# Substitutions in a minibinder against serine acetyltransferase

The target is a bacterial serine acetyltransferase.

Target sequence: MSIIEDARLIMKKDKAAKSLLEVVLCYPGLHALIFYKIARKFYLKRMFFIARLISQLGRFFTGIEIHPGAKIGKGLFIDHGMGVVIGETAEIGDNVTIYHGVTLGATGNETTVKRHPTVEDDVIIGAGAKILGPVRIGRGAKIGANAVVLKDVPPYTTVVGIPAVEVKRRREKMLREVFQ

Starting binder sequence: ERITEEDLDVIFAWDNIEIETSAEIEGDDPDNYDRYQVMRYRNLDTGITVVVEIEYEWRDGELVDAEVDLEAYR

The two are predicted to dock like this:
């Protein structure tokens, strides 16, 4: 996906964006993706040191750390971005939104190569959430701010809390309270 | 004036929010207790507060149940 295509997708998601030029020049989430794409080219050629150096330059300029080993789909929107860390074996699908301070990390106890989360399409990950280990976050799931996710999350499910648990009655209760 | 479903999405993020978290434990046994957690998300732009209350049930060292309640008000 081209840089301009990424920028247009960000403009569609971020109501605060005033122009495409603003997104290209001022949005650290887009800048981090550019560094990641360059670093990943070297990573795929097994030039691991250069790949990590470029990734760390991206971290320096943006506050966002994306390991070049991560697999990232189309349309990732990292909003604000400072403090985001995406680990080496993380997988991110299409049209995912990640707010600042989110960690896609490992627990440190894994014995397998896949140590980081898989985030499916259309997931929204709230600010400061920690998703740890090789868990799967289903399509369209929503992760509440500051939640700590240690288990798989089903598709189209909202989880909150430390540890994160499913909000089973959220929609029905909220609708009754809001529209009475 | 009306609170919408989109206003409740404040629990995910943004500019100008306050988040407060508290927890209380009921039980003397470290393997068998209940934990009550409250997370308050206040959107400082709209004045809307979403309160998430979670009651966790721990038995034999494992989480066996959790009940979540969300309320929104101005």
């Amino acid at each position: 996906m081209s840089i301009i295509e990424d920028a247009r997708l960000i403009m569609k998601k971020d109501k605060a964006a005033k122009s495409l030029l603003e997104v290209v020049l001022c949005y650290p989430g887009l800048h981090a993706l550019i560094f990641y794409k360059i670093a990943r080219k070297f990573y795929l050629k097994r030039m691991f040191f250069i790949a990590r150096l470029i990734s760390q330059l991206g971290r320096f300029f943006t506050g966002i750390e994306i390991h070049p080993g991560a697999k990232i789909g189309k349309g990732l929107f990292i909003d604000h971005g400072m403090g985001v860390v995406i680990g080496e074996t993380a997988e991110i699908g299409d049209n995912v939104t990640i707010y600042h301070g989110v960690t896609l990390g490992a627990t440190g106890n894994e014995t397998t190569v896949k140590r980081h989360p898989t985030v499916e399409d259309d997931v929204i990950i709230g600010a400061g959430a920690k998703i740890l280990g090789p868990v799967r976050i289903g399509r369209g799931a929503k992760i509440g701010a500051n939640a700590v996710v240690l288990k798989d999350v089903p598709p189209y499910t909202t989880v909150v809390g430390i540890p994160a648990v499913e909000v089973k009655r959220r929609r029905e209760k909220m609708l009754r309270e809001v529209f009475q | 004036e009306r609170i919408t479903e989109e206003d409740l999405d404040v629990i995910f993020a943004w500019d100008n929010i306050e988040i407060e978290t508290s927890a209380e434990i009921e039980g003397d046994d470290p393997d068998n207790y209940d934990r009550y957690q409250v997370m308050r998300y206040r959107n400082l732009d709209t004045g809307i507060t979403v309160v998430v209350e979670i009651e966790y049930e721990w038995r034999d060292g494992e989480l066996v149940d959790a009940e979540v309640d969300l309320e929104a008000y101005r």

All structures and binding changes described here are computed predictions, not measurements.

## L8->F, F12->Y and W58->Y

This variant is predicted to bind more strongly than the starting design. The pose shifts, and in the binder's first helix, position 8 moves from target M174 to R170. Y12 rests against target I124 and K142, giving up the broader packing of F12 and its backbone hydrogen bond to target A127. On the third strand, Y58 grazes target P163. No single substitution can be credited, and all three enter the working design.

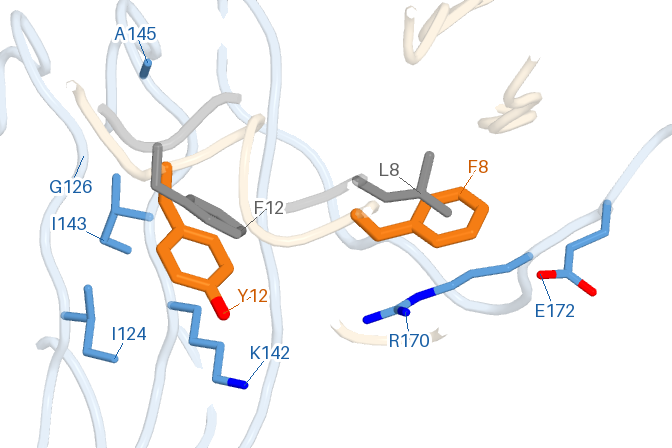
F12->Y and L8->F near target I124, K142 and R170, with old side chains gray, new ones orange and target residues blue. Here and below, any dashes link polar atoms that lie close in one sampled model; the text follows the consensus of the predictions, so the two can differ.

## D15->K

D15->K is predicted to enhance affinity and is carried forward. Neither side chain at this loop position makes a steady target contact in this comparison, although binder M39 gains packing against target N146. The charge reversal may suit nearby acidic target residues, but no direct contact explains the gain.

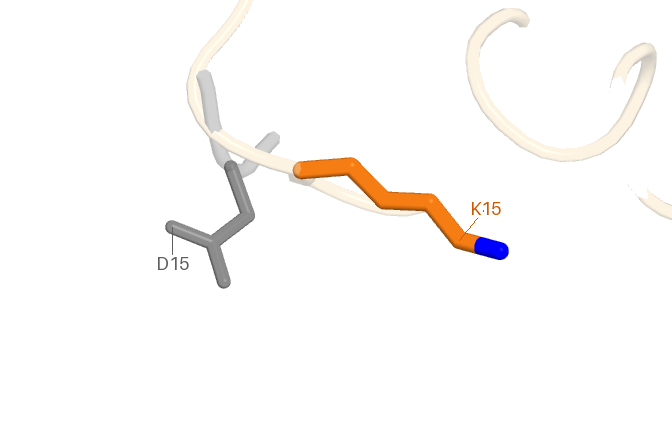
D15->K, with no target residue close enough to be drawn.

## Y73->W

Next to the working design, the Y73->W variant is expected to bind about equally well, and it is not adopted. Y73, on the fourth strand, lies against target V178, whereas the larger tryptophan finds no lasting partner. Binder E71 also loses its salt bridge to target R176, so both contacts appear dispensable here.

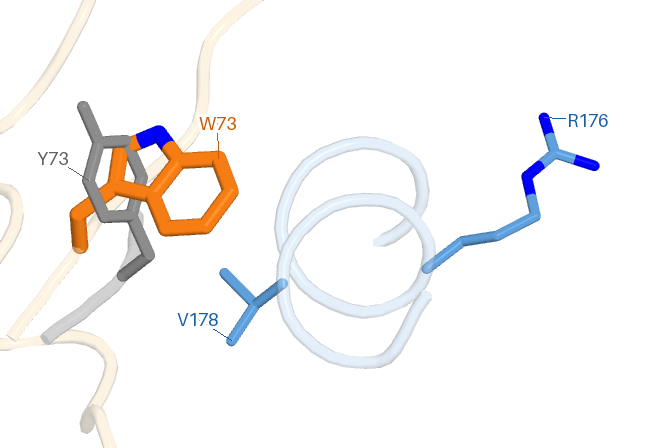
Y73->W beside target R176 and V178.

## F8->D

F8->D produces much looser predicted binding, and F8 stays. The phenylalanine has no steady target contact in the working design, while the aspartate forms a salt bridge with target K142. However, the pose shifts, separating binder V52 from target V160 and binder E71 from target R176. The new ion pair may come at the expense of a better overall fit.

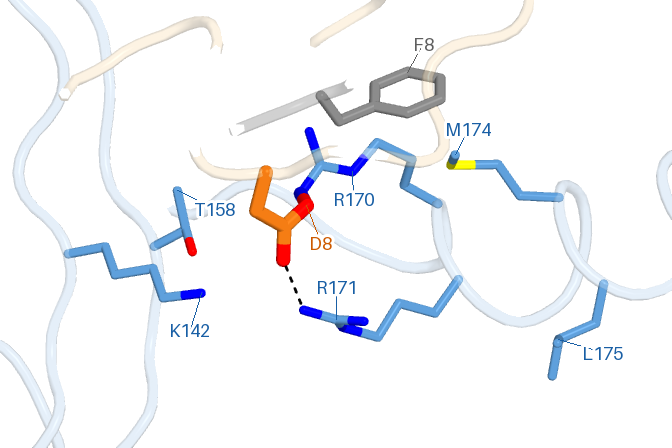
F8->D among target K142, T158, R170 and M174.

## A72->V

A72->V registers as a predicted loss for binding and is set aside. On the fourth strand, alanine just brushes target R176, and the branched valine holds no contact. Binder F8 gains packing against target T158. These small changes do not account for the decline.

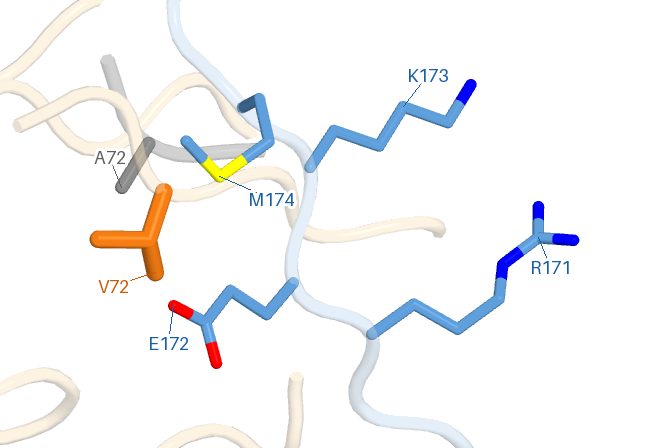
A72->V alongside target R171 through M174.

## E5->D

The E5->D variant is predicted to bind less strongly, so E5 remains. Shortening this helical side chain preserves its charge and trades a glancing contact with target R171 for one with R170. Binder L70 gains a backbone hydrogen bond to target R171, while binder E71 releases target R176. That release also accompanies the neutral Y73->W, so it is unlikely to be the whole explanation.

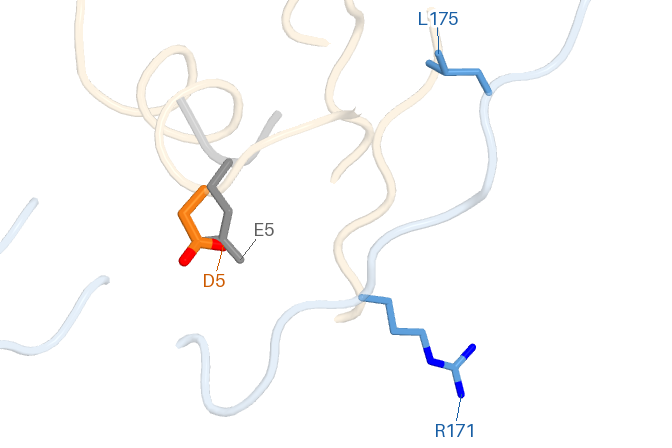
E5->D near target R171 and L175.

## R2->E, E5->A and Y56->A

This combination is predicted to lower affinity sharply and is discarded. Binder positions 2 and 5 give up only marginal contacts, with target E177 and R171. Y56, on the third strand, has more to lose: it hydrogen-bonds to the backbone of target I162 and P163 and packs against P163 and V165. Alanine, lacking both ring and hydroxyl, does none of this. That makes Y56->A a plausible cause, though it is not tested alone.

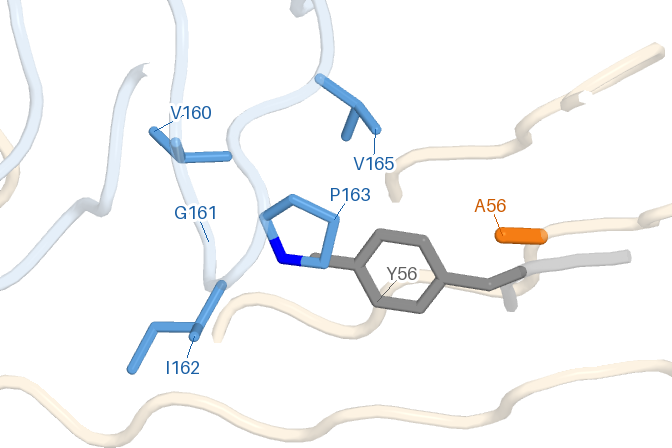
Y56->A against the target stretch from V160 to V165.

## E5->N, Y12->D and A72->Y

Relative to the working design, this variant is expected to bind far worse, and it is dropped. None of the new side chains holds a target contact, and the packing of Y12 against target I124 and K142 disappears. In the shifted pose, binder D9 pairs with target K142, but binder I11 loses its backbone hydrogen bond to target A145. Aspartate is a poor replacement for a ring in packing, although the cost cannot be divided among the substitutions.

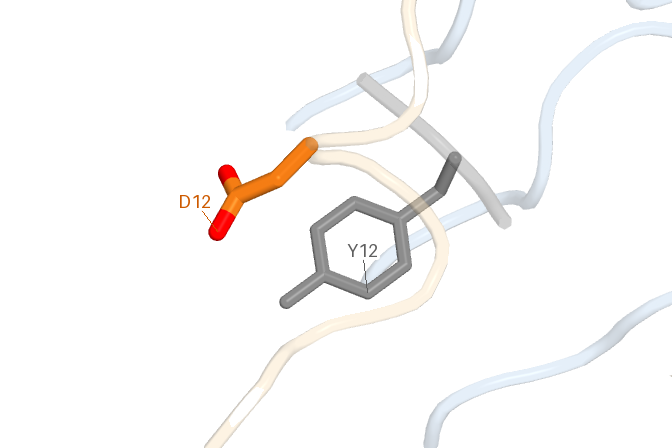
Y12->D, with the old binder laid onto the new pose and no target residue close enough to be drawn.

## W14->A

W14->A yields tighter predicted binding and joins the working design. The bulky loop tryptophan only skims target Y99 and A127. Alanine keeps the light touch on Y99, and binder E71 gains packing against target V178. Removing a large, little-used ring may let the loop settle more comfortably.

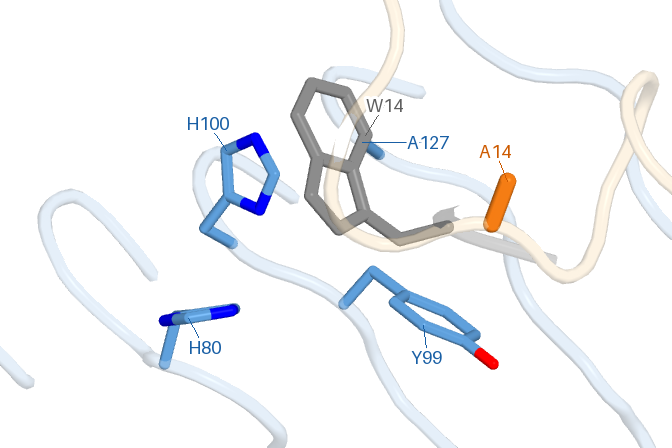
W14->A near target H80, Y99, H100 and A127.

## E1->R, R2->K and Y12->M

Together these substitutions amount to a predicted loss for binding, and none is kept. Binder position 1 stays free, while K2 lacks the salt bridge that R2 makes with target E177. Flexible M12 extends its packing to target G126 and I143 and gains a backbone hydrogen bond to A127. The pose shifts, however, and binder K15 loses the salt bridges it now makes with target D14 and D79. The richer contacts at position 12 apparently do not offset the other changes.

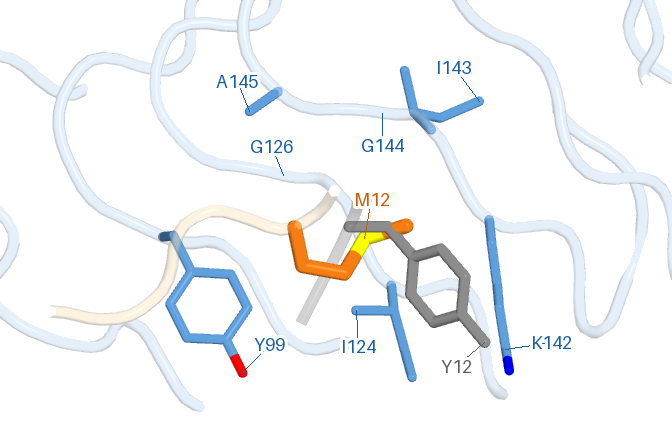
Y12->M beside target I124, G126, K142 and I143.

## Y12->V

The Y12->V variant is expected to bind more weakly and is not retained. Valine still packs against target I124 and K142 and adds I143, while binder E71 leaves target V178. These contacts offer no clear cause, but a short aliphatic side chain may cover this surface less well than tyrosine.

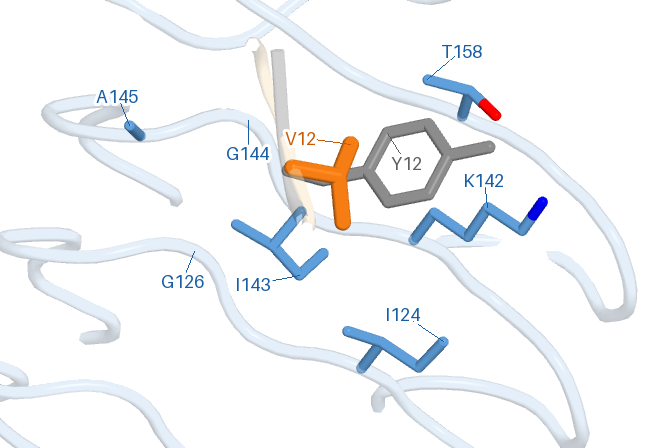
Y12->V near target I124, K142 and I143.

## Y12->F

Y12->F is computed to lower affinity, so tyrosine stays. Without the hydroxyl, the ring leaves target I124 and lies along G126 and K142 through G144, while the backbone hydrogen-bonds to target A127. As in the M12 variant, binder K15 loses both salt bridges. Tyrosine may therefore seat the helix in a way that suits the following loop, though no hydrogen bond from its hydroxyl is seen.

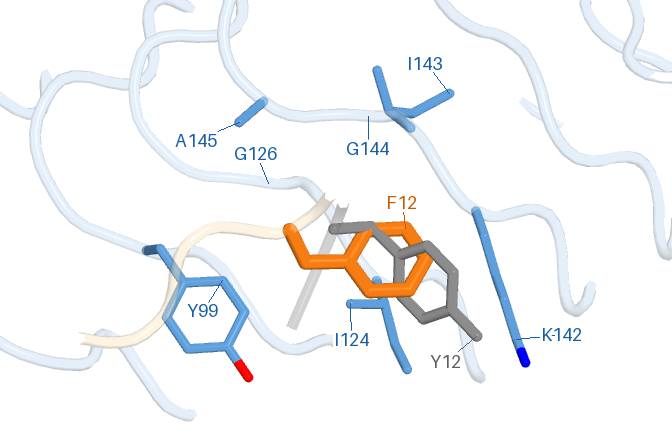
Y12->F beside target I124, G126 and K142 through A145.

## Y12->F, Y58->H and L70->G

Against the working design, this variant is expected to bind far worse and is rejected. The pose shifts, carrying F12 onto target I143, G144, T158 and V160, while binder V52 parts from V160. H58 loses a faint contact with target P163, and G70 lacks the packing of leucine against target E172. Glycine may also loosen the fourth strand. The decline exceeds that of Y12->F alone, implicating one or both added substitutions.

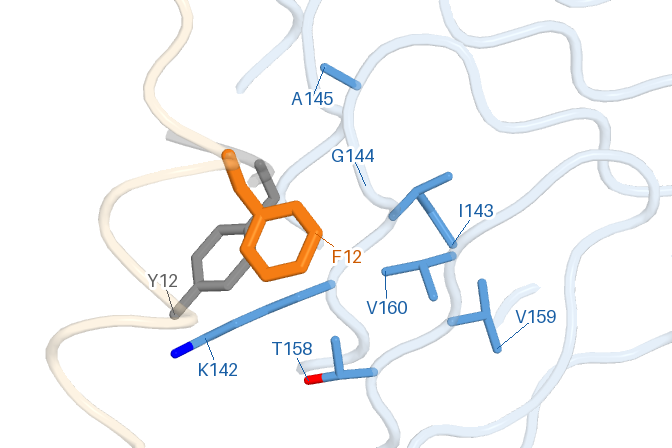
Y12->F in the triple variant, near target I143, G144, T158 and V160.

## L63->M

L63->M gives roughly equivalent predicted binding, and the working design is unchanged. Leucine on the fourth strand grazes target P163 and V165, while methionine packs more fully against V165. Either hydrophobic side chain seems adequate. Binder E71 again leaves target V178, at no evident cost.

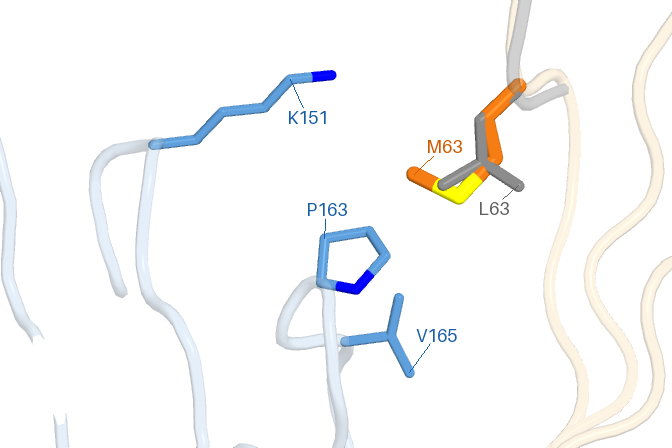
L63->M near target K151, P163 and V165.

## R35->M

R35->M makes little predicted difference to binding and is not taken up. Arginine on the second strand hydrogen-bonds to the backbone of target I162, whereas nonpolar methionine merely brushes I162 and P163. The bond may be expendable because binder Q37 and Y56 engage the same backbone.

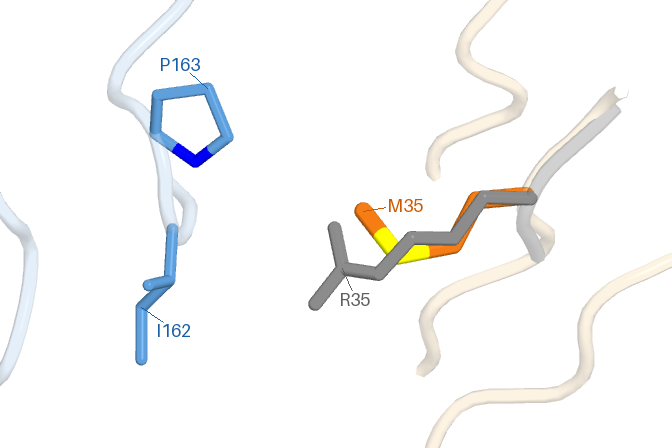
R35->M beside target I162 and P163.

## The resulting design

The best design carries L8->F, F12->Y, W14->A, D15->K and W58->Y. It is predicted to bind far better than the starting design, with a confidently modelled interface.

Final binder sequence: ERITEEDFDVIYAAKNIEIETSAEIEGDDPDNYDRYQVMRYRNLDTGITVVVEIEYEYRDGELVDAEVDLEAYR

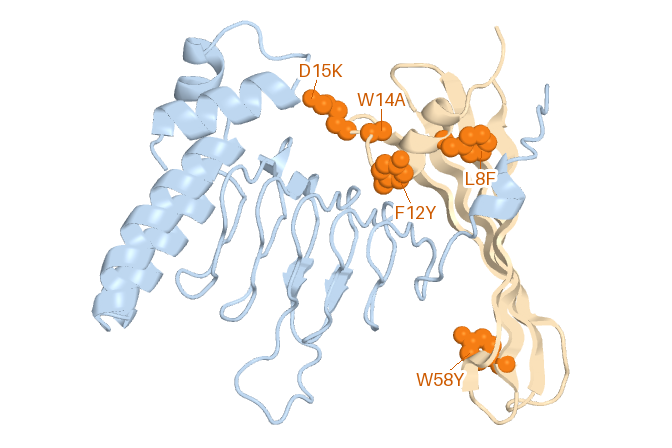
The whole final complex, with the target pale blue, the binder pale orange and side chains that differ from the start as orange spheres.

## What the target asks of a binder

The predictions favor a sheet that presents hydrophobic side chains and hydrogen-bond donors to the target's loops. Binder V52, I54 and V68 cover target V160, and I54, Y56 and A66 cover V165. Binder Q37 and Y56 bond to the backbone around target I162, while I11 and Y41 anchor target A145. Most of these positions are never varied, so their importance is inferred from contacts.

Direct comparisons favor tyrosine over valine or phenylalanine at binder position 12, against target I124 and K142. They also favor small alanine at 14 and lysine at 15, facing target D14 and D79. On the fourth strand, acidic E67, D69 and E71 complement target R171 and R176, while positions 35, 63 and 73 tolerate the replacements tried.

The predictions disfavor aspartate at binder positions 5 and 8 and valine at 72. With less certainty, they also disfavor stripping the side chains from Y56 or L70. An added salt bridge or hydrogen bond is no guarantee of better predicted binding when established contacts are lost elsewhere.